Scientist: The target is a TIGR00251 family protein from the fungus Batrachochytrium dendrobatidis, and the binder is an antibody Fv.
Target sequence: MSKRTASKKCLPRQSNVLVKPSSNPDSPLWISKFADGSIRLNTLVKPGTKVSQVIDIQGDAVGIQIAAVAREGEANAELIQTVADVLKLRKYQVAIVAGHKSRTKVLKIDTLLSIEQIQEMILSSMPQ
Starting Fv, HC variable domain and then LC: VH: EVQLVESGGGLVQPGGSLRLSCAASGFTFSSFNMSWVRQAPGKGLEWVSVITYRGSTYYADSVKGRFTISRHNSKNTLYLQMNSLRAEDTAVYYCARRHFTFQVWGQGTTVTVSS VL: DIVMTQSPSFLSASVGDRVTITCRASQGIDSFYVAWYQQKPGKAPKLLIYAASNLRSGVPSRFSGSGSGTEFTLTISSLQPEDFATYYCQQSYNYTSVTFGQGTKLEIK

Structure prediction before any mutation:
């Protein structure tokens, strides 16, 4: 839409941003931001046999397969490592902040990556 | 195993109609944005349309008003209704799972628009 | 629409060669929105590189991408027999108005 059709400048500082509504028309439910600007990632952990990887999106959560481990703490560490590897981050940038004993876990990710960058990295990591 | 399988292509006269289908399997279809991309014989790739996981639809200018993308989530199926077909719509039509990139592709179905 | 123009349109090379394919955008775009695909005859395209320089999981490390602004490149450091294909760049600056380059056909010499 042109600035002339909007005609009024009553809305302060609305710039000529033609891309924003069409850059990502629907926001996914599985990724958002915490108040401090860090990334909130909803995950659903699934048991695997040999490989830890992102496998699907299931509504409001990223489905992540975690290779079989002997102990719950090892599974949480493997989840953190898997996500850090996918996003090319260090382990200390990824933390479980909810659901430590649940298959449904919330991760906090300390990064300068945008939500759009993280979405593309996660979606591009899934096996074919 | 993730798969997209297109069907419904064929020979049609100019002004005719066809409906393409794409059967999806191996992933939660309702969670993903889906798209059609076409390739005319000997030519490059042309994006046609996208439907978001919430059902919002968008079209390339070349097909707007003639083509309709839709989805049936419980059947894991994407559709493309093509009306008022023209010779320049002749192409292989690919179904794709996408975000900013086209990450999973079907093998395509061929549409030929000819007298 | 942003036009993506590839060069060369056709390239003949030998196994082991270093190959570079260039894609020029009609306007400057953030490298995040640029991708590269490989397509073999009779097959669907496959995503190789997203966000200009990130290899998709499972893509051999001999493939690399770079660029910013209006110029983007795909490089194959040591060409293998399975790399003979057509390559496309793609922009998605506008999520609902995607365009591809016209393609670069890479053939064996």
């Amino acid at each position: 839409m042109s600035k002339r059709t909007a005609s009024k400048k009553c809305l302060p500082r609305q710039s000529n941003v033609l891309v924003k509504p069409s850059s990502n028309p629907d926001s996914p439910l599985w990724i958002s931001k915490f108040a401090d600007g860090s990334i909130r990632l909803n995950t659903l952990v699934k048991p695997g046999t040999k490989v830890s990887q992102v496998i699907d999106i299931q509504g409001d959560a990223v489905g992540i397969q975690i290779a079989a481990v002997a102990r719950e703490g090892e599974a949480n560490a493997e989840l953190i490592q898997t996500v850090a590897d996918v996003l090319k981050l260090r382990k200390y940038q990824v933390a479980i902040v909810a659901g430590h004993k649940s298959r449904t876990k919330v991760l906090k990710i300390d990064t300068l990556l945008s939500i759009e960058q993280i979405q593309e990295m996660i979606l591009s990591s899934m096996p074919q | 195993e993730v798969q997209l399988v297109e069907s419904g292509g064929g020979l049609v006269q100019p002004g005719g109609s066809l409906r393409l289908s794409c059967a999806a399997s191996g992933f939660t279809f309702s969670s993903f944005n889906m798209s059609w991309v076409r390739q005319a014989p000997g030519k490059g790739l042309e994006w046609v349309s996208v439907i978001t996981y919430r059902g919002s639809t968008y079209y390339a200018d070349s097909v707007k008003g003639r083509f309709t993308i839709s989805r049936h989530n419980s059947k894991n199926t994407l559709y493309l209704q093509m009306n008022s077909l023209r010779a320049e719509d002749t192409a292989v039509y690919y179904c794709a799972r996408r975000h900013f990139t086209f990450q999973v592709w079907g093998q395509g179905t061929t549409v030929t628009v000819s007298s | 629409d942003i036009v993506m123009t590839q060069s060369p349109s056709f390239l003949s090379a030998s196994v082991g060669d270093r190959v570079t394919i260039t894609c020029r955008a009609s306007q400057g775009i953030d490298s995040f929105y640029v991708a590269w695909y490989q397509q073999k005859p009779g097959k669907a395209p496959k995503l190789l590189i997203y966000a200009a320089s990130n290899l998709r999981s499972g893509v051999p490390s001999r493939f690399s991408g770079s660029g910013s602004g209006t110029e983007f490149t795909l490089t194959i450091s040591s060409l293998q027999p399975e790399d003979f294909a057509t390559y496309y760049c793609q922009q998605s600056y506008n999520y609902t108005s995607v365009t591809f380059g016209q393609g670069t056909k890479l053939e064996i010499k």
What chemical problem does this site pose?

Colleague: A mixed one. The target offers a helix near its C-terminus that shows acids, Glu116 and Glu120, beside greasy residues, Met121 and Leu123. Around it lie loops with Val19, Pro21, Pro25 and Asp26, plus a strand edge at Asp56 and Ile57. A binder has to satisfy the charges and polar backbone while still covering the greasy patches. Keep in mind that every structure here is a computed model, and every binding outcome is judged from those models, not measured. Residues are numbered sequentially along each chain.

Scientist: Start with LC Ser57→Thr, at the end of CDR-L2. The serine only grazes the target's Ser124 and Ser125. Is this substitution a neutral change as far as binding goes?

Colleague: Yes, predicted neutral; the current lead stays as it is. Thr57 still only brushes those two serines, and now Gln128 as well. One extra methyl group at the rim probably has little to work with.

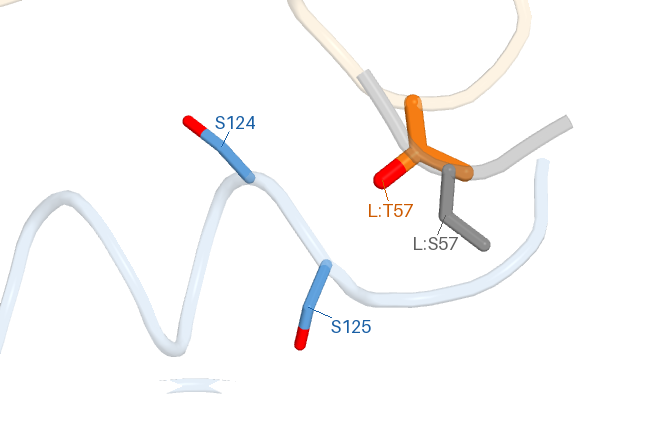
Close-up of LC Ser57→Thr, with the old side chain in gray, the new one in orange, and the target's Ser124 and Ser125 in blue. Only one of the repeated predictions is pictured each time, with dashes for its possible hydrogen bonds; the description keeps to bonds found in a majority of the models.

Scientist: Next, LC Tyr50→Trp, in the framework right beside CDR-L2. The tyrosine lies against the target's Glu120, Met121 and Ser124. Would the larger ring tighten or loosen the grip on the target?

Colleague: Loosen it, by prediction, so the current lead is kept. Trp50 covers the same three residues, but LC Arg56 loses its hydrogen bond to the backbone of Ser124. New contacts elsewhere, HC Ser56 bonding to Asp26 and LC Thr96 meeting Pro25, don't appear to compensate. The added bulk may disturb its neighbor, though that is an inference.

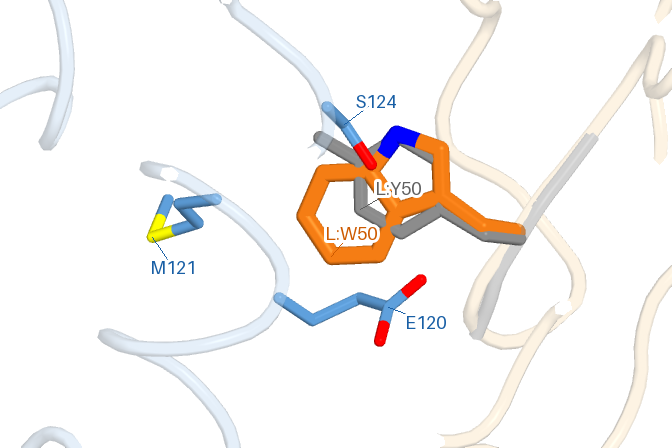
Close-up of LC Tyr50→Trp, the old binder laid onto the new pose, with the target's Glu120, Met121 and Ser124.

Scientist: On the other chain, HC Phe32→Met in CDR-H1. The phenylalanine sits against the target's Ile57 and Met126. Keep or toss, binding-wise?

Colleague: Either; predicted binding is essentially unchanged, and the current lead stands. Met32 holds both contacts and adds Leu123. HC Ser56 also gains a hydrogen bond to Asp26, and LC Arg56 one to Gln128. This greasy pocket seems to accept a flexible hydrophobic chain as readily as a ring.

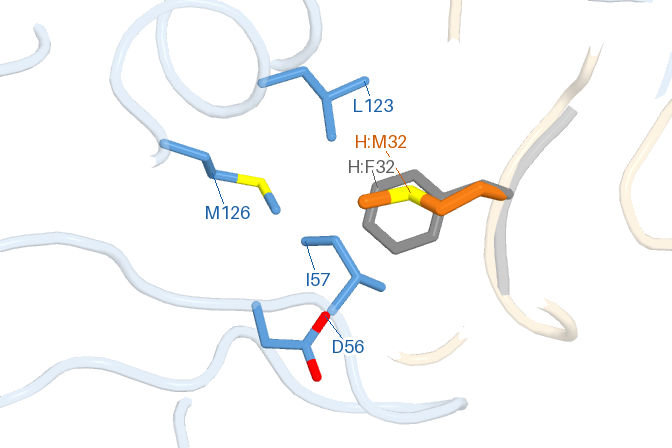
Close-up of HC Phe32→Met, with the target's Asp56, Ile57, Leu123 and Met126.

Scientist: Now HC Arg97→Leu, near the start of CDR-H3. The arginine has only a marginal contact with the target's Met126. If we introduced it, should we expect the binder to improve?

Colleague: No, expect a steep decline; the prediction is far worse, and the current lead remains. The model can't settle on a reliable way for this mutant to dock, so there are no new contacts to interpret. The arginine's slight contact doesn't explain so large a loss. It may matter more to the loop than to the target, but the contacts can't show that.

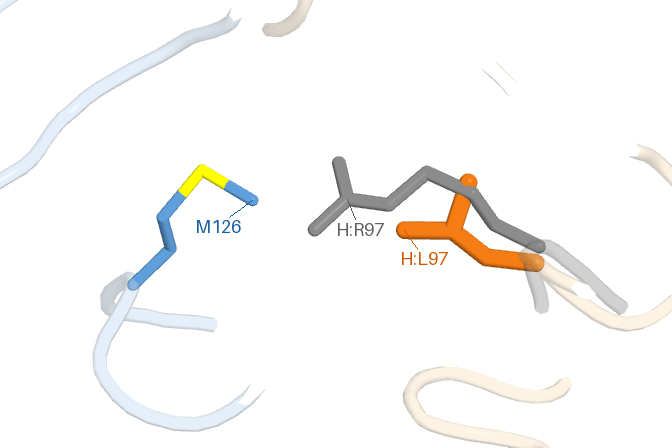
Close-up of HC Arg97→Leu, the variant laid onto the earlier design's pose, with the target's Met126.

Scientist: Then LC Phe32→Gln, in CDR-L1. The phenylalanine rests on the target's helix at Glu116, Gln117 and Glu120. Is swapping the ring for an amide a neutral change for binding?

Colleague: No, it's predicted to be detrimental, and the current lead is unchanged. Gln32 keeps only Gln117. HC Phe100 picks up contact with Glu120, which evidently isn't enough. The likely cost is lost aromatic surface against the helix.

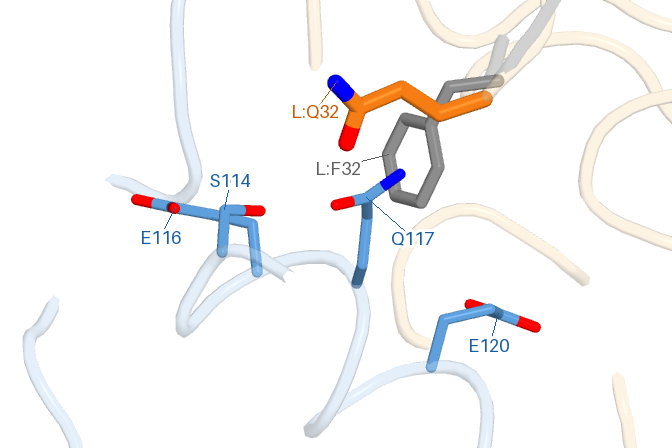
Close-up of LC Phe32→Gln, with the target's Ser114, Glu116, Gln117 and Glu120.

Scientist: What about LC Asn54→Thr in CDR-L2? The asparagine just reaches the target's Lys88. Would it tighten or loosen the grip?

Colleague: Neither, likely; the mutant is predicted to match the current lead, which stays. Thr54 has the same glancing contact with Lys88. Swapping one small polar side chain for another changes little where so little is touched.

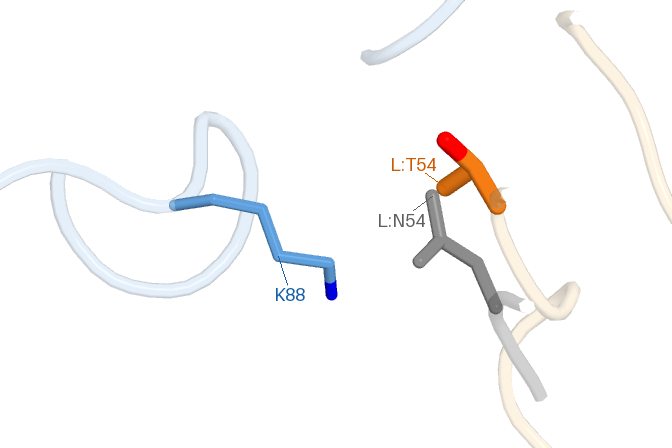
Close-up of LC Asn54→Thr, with the target's Lys88.

Scientist: HC Tyr53→Lys, in CDR-H2. The tyrosine covers the target's Asp26, Ser27 and Pro28, and its side chain hydrogen-bonds to the backbone of Ser27. A lysine beside an aspartate sounds attractive. Keep or toss?

Colleague: Toss; binding is predicted to worsen, and the current lead holds. Lys53 still meets Asp26, but the contacts with Ser27 and Pro28 go, along with the hydrogen bond. Opposite charge alone probably can't replace a ring that covers the loop and bonds to it too.

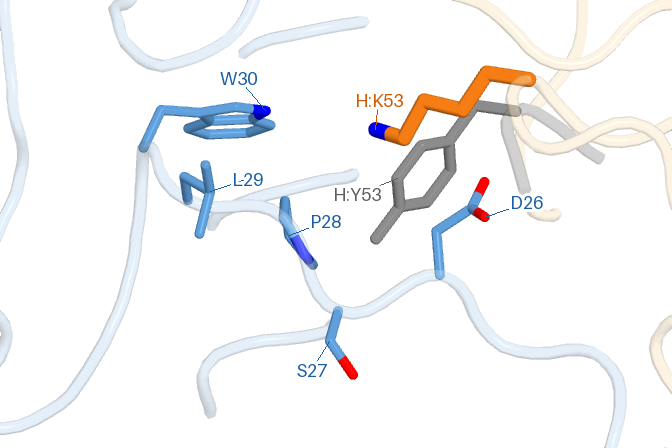
Close-up of HC Tyr53→Lys, with the target's Asp26, Ser27, Pro28, Leu29 and Trp30.

Scientist: HC Gln103→Ile, late in CDR-H3. The glutamine hydrogen-bonds to the target's Glu120 and lies against Leu123. If we introduced the isoleucine, should we expect improvement?

Colleague: No, expect a decline; the mutant is predicted to bind worse, and the current lead stays. Ile103 keeps Leu123 and adds Ser124, but it can't hydrogen-bond to Glu120 through its side chain. Leaving that acid without a polar partner is the plausible cost.

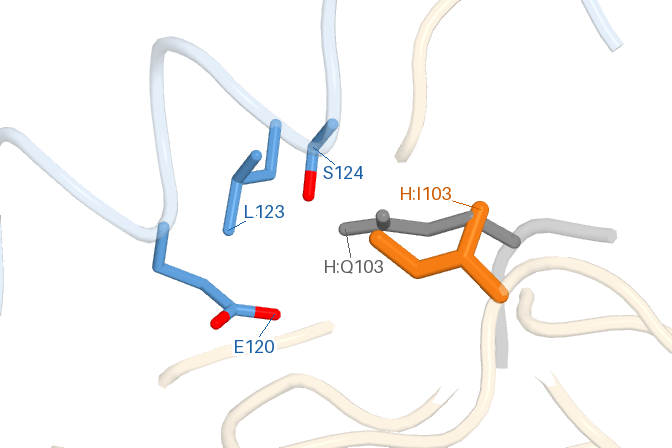
Close-up of HC Gln103→Ile, with the target's Glu120, Leu123 and Ser124.

Scientist: Now LC Tyr93→Ile, in CDR-L3. The tyrosine touches the target's Val19. Is losing that ring neutral?

Colleague: No, it's predicted to be beneficial, so this mutant becomes the current lead. Ile93 keeps Val19, adds Pro21, and forms a backbone-to-backbone hydrogen bond with Ser22. LC Ile2 and Ile29 also close in on Val19. A compact aliphatic side chain probably suits this small greasy patch and lets the loop come closer.

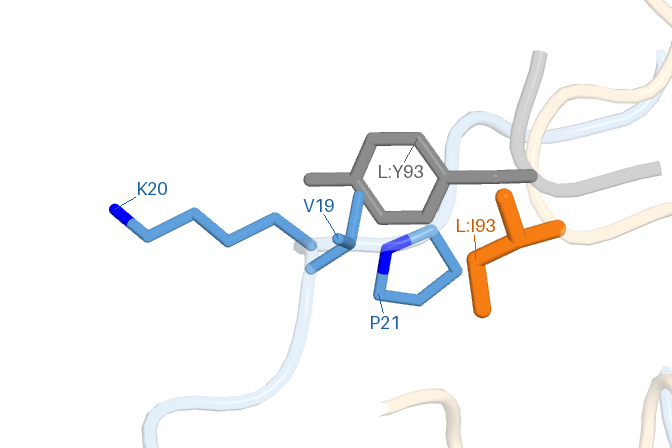
Close-up of LC Tyr93→Ile, with the target's Val19, Lys20 and Pro21.

Scientist: With Ile93 in place, take LC Ile29→Leu in CDR-L1. That isoleucine now meets the target's Val19. Would leucine tighten or loosen the grip?

Colleague: Neither, likely; binding is predicted to be about the same, and the Ile93 lead is retained. Leu29 makes the same contact with Val19. The two side chains are equal in size and greasiness, so a level result is reasonable.

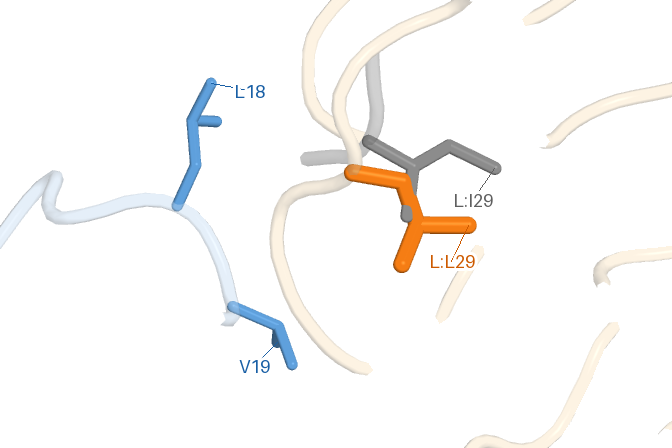
Close-up of LC Ile29→Leu, with the target's Leu18 and Val19.

Scientist: HC Arg54→Trp, in CDR-H2. The arginine lies against the target's Asp26, a natural charge pairing. Keep or toss?

Colleague: Either; predicted binding is about level, so the current lead isn't replaced. The contacts change a good deal, though. The whole pose shifts, and Trp54 only skims Lys20 and Asn24. HC Thr52 loses its contact and hydrogen bond with Asp26, and HC Tyr58 leaves Pro25. Those losses would suggest a worse result, so the contacts don't explain the tie.

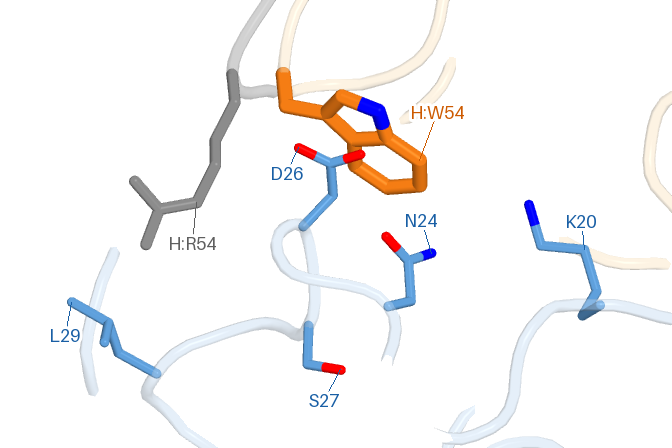
Close-up of HC Arg54→Trp, with the target's Lys20, Asn24, Asp26, Ser27 and Leu29.

Scientist: HC Thr101→Ser, in CDR-H3. The threonine sits against the target's Glu120, bonds to it through both backbone and side chain, and also hydrogen-bonds to Ser124. If we trim off its methyl, should we expect the binder to improve?

Colleague: Yes, improvement is expected, and this mutant becomes the current lead. Ser101 keeps all those hydrogen bonds and gives up only the packing on Glu120. HC His99 now touches Glu116 and hydrogen-bonds to Glu120. There are losses too: HC Gln103 drops its bond to Glu120, and LC Ile2 and Ile29 back away from Val19. Perhaps the smaller side chain gives His99 room beside the acids.

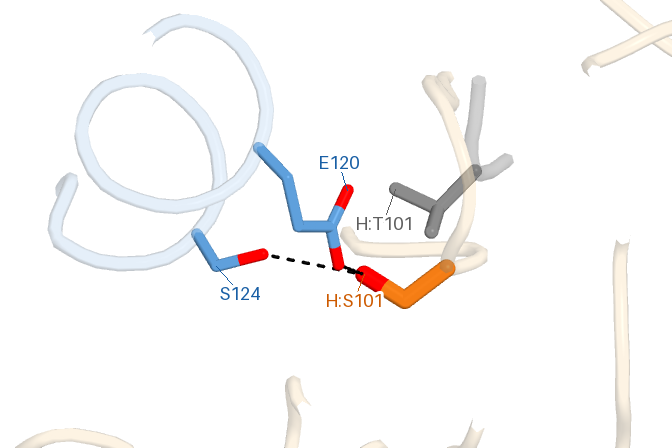
Close-up of HC Thr101→Ser, with the target's Glu120 and Ser124.

Scientist: On that new lead, LC Thr96→Val in CDR-L3. The threonine has no steady contact with the target. Is this one neutral?

Colleague: Yes, predicted neutral, and the current lead stays. Val96 does settle against Pro25, a sensible greasy pairing, but one small contact at this spot seems to add little.

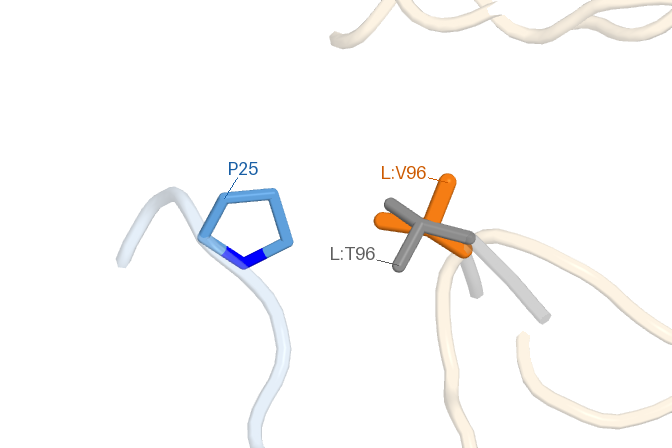
Close-up of LC Thr96→Val, the old binder laid onto the new pose, with the target's Pro25.

Scientist: Back to LC position 32, this time Phe32→Arg. In the current lead the phenylalanine touches the target's Leu113, Gln117 and Met121. With acids on that helix, would arginine tighten or loosen the grip?

Colleague: Loosen it, according to the prediction, so the current lead is kept. Arg32 retains only Gln117, much as glutamine did. LC Asn54 gains contact with Lys88, without rescuing the result. Neither polar replacement covers the greasy part of the helix, which probably outweighs any appeal of the positive charge.

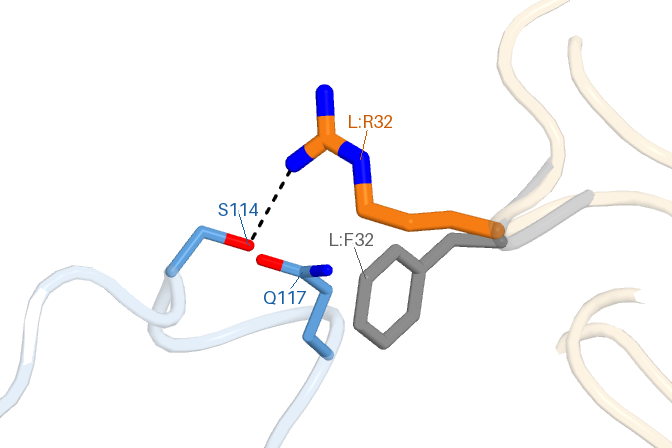
Close-up of LC Phe32→Arg, the old binder laid onto the new pose, with the target's Ser114 and Gln117.

Scientist: LC Arg56→Glu, in CDR-L2. The arginine's side chain hydrogen-bonds to the backbone of the target's Ser124 and Met126 and lies over Gln128. Keep or toss?

Colleague: Toss; binding is predicted to be far worse, and the current lead stands. Glu56 touches Ser124 and hydrogen-bonds to Gln128, but both backbone bonds are gone. In CDR-H3, His99 and Ser101 each lose a hydrogen bond and Phe100 leaves Glu120, while LC Phe32 and Tyr50 gain some helix contact. Reversing the charge near an acidic helix is a likely part of the problem.

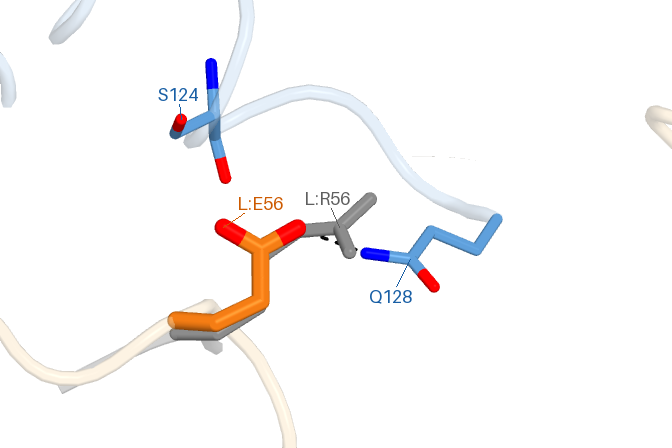
Close-up of LC Arg56→Glu, the old binder laid onto the new pose, with the target's Ser124 and Gln128.

Scientist: HC Phe100→Leu, in CDR-H3. The phenylalanine lies against the target's Glu116 and Glu120, and its backbone hydrogen-bonds to Glu120. If we introduced leucine, should we expect improvement?

Colleague: Yes, improvement is expected, and this mutant takes over as the current lead. Leu100 makes the same contacts and keeps the backbone bond. Around it, HC Tyr53 gains Ser27, HC Ser56 hydrogen-bonds to Asp26, and His99 moves its backbone-directed bond from Glu120 to Glu116, losing its packing there. HC Arg54 gives up a bond to the Ser27 backbone. The slimmer side chain may let neighboring loops settle better, but that is only an inference.

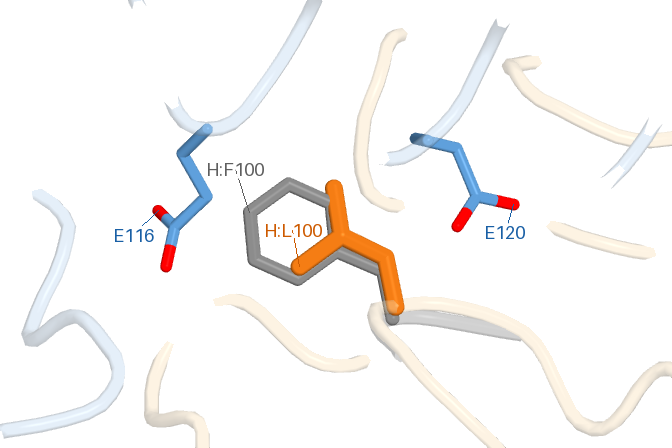
Close-up of HC Phe100→Leu, the old binder laid onto the new pose, with the target's Glu116 and Glu120.

Scientist: So where does that leave the design?

Colleague: With the overall best, which carries LC Tyr93→Ile, HC Thr101→Ser and HC Phe100→Leu. It is predicted to bind far better than the starting Fv, and its modelled interface is a confident one. Whether it binds in reality is unknown.
Best design, HC variable domain and then LC: VH: EVQLVESGGGLVQPGGSLRLSCAASGFTFSSFNMSWVRQAPGKGLEWVSVITYRGSTYYADSVKGRFTISRHNSKNTLYLQMNSLRAEDTAVYYCARRHLSFQVWGQGTTVTVSS VL: DIVMTQSPSFLSASVGDRVTITCRASQGIDSFYVAWYQQKPGKAPKLLIYAASNLRSGVPSRFSGSGSGTEFTLTISSLQPEDFATYYCQQSINYTSVTFGQGTKLEIK

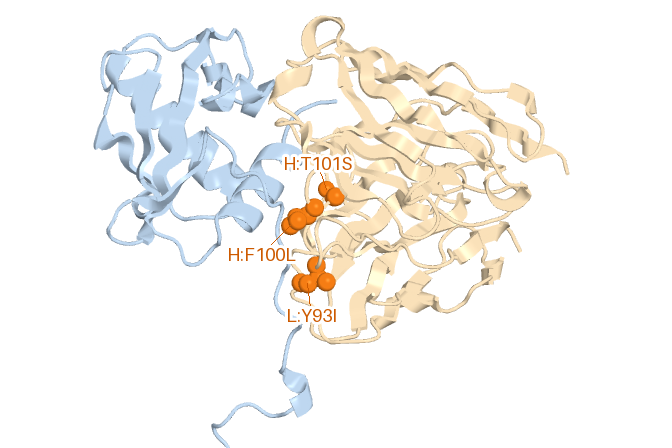
The whole complex, target in pale blue and binder in pale orange, with the side chains that differ from the start shown as orange spheres.

Scientist: What does this target want from a binder, then?

Colleague: The predictions favor matching each patch with its own chemistry. Against the helix, they favor an aromatic at LC Phe32, where both glutamine and arginine fare worse, and tyrosine rather than tryptophan at LC 50. For the acids, they favor compact, polar-capable CDR-H3 residues: serine over threonine at HC 101, and glutamine over isoleucine at HC 103 to bond with Glu120. Leucine beats phenylalanine at HC 100.

At the helix's end, LC Arg56 reaches backbone, and a glutamate there is strongly disfavored. At the Asp26 loop, HC Tyr53 does more than a lysine can. Near Val19 and Pro21, a compact aliphatic at LC 93 is favored over tyrosine.

HC Arg97 is best left alone: leucine there is heavily penalized, for reasons the contacts don't reveal. Some places are tolerant of the swaps tried, namely HC 32 and 54 and LC 29, 54, 57 and 96. So avoid trading a working hydrogen bond for grease, adding bulk where the fit is already close, or choosing a charge just because an opposite one is nearby.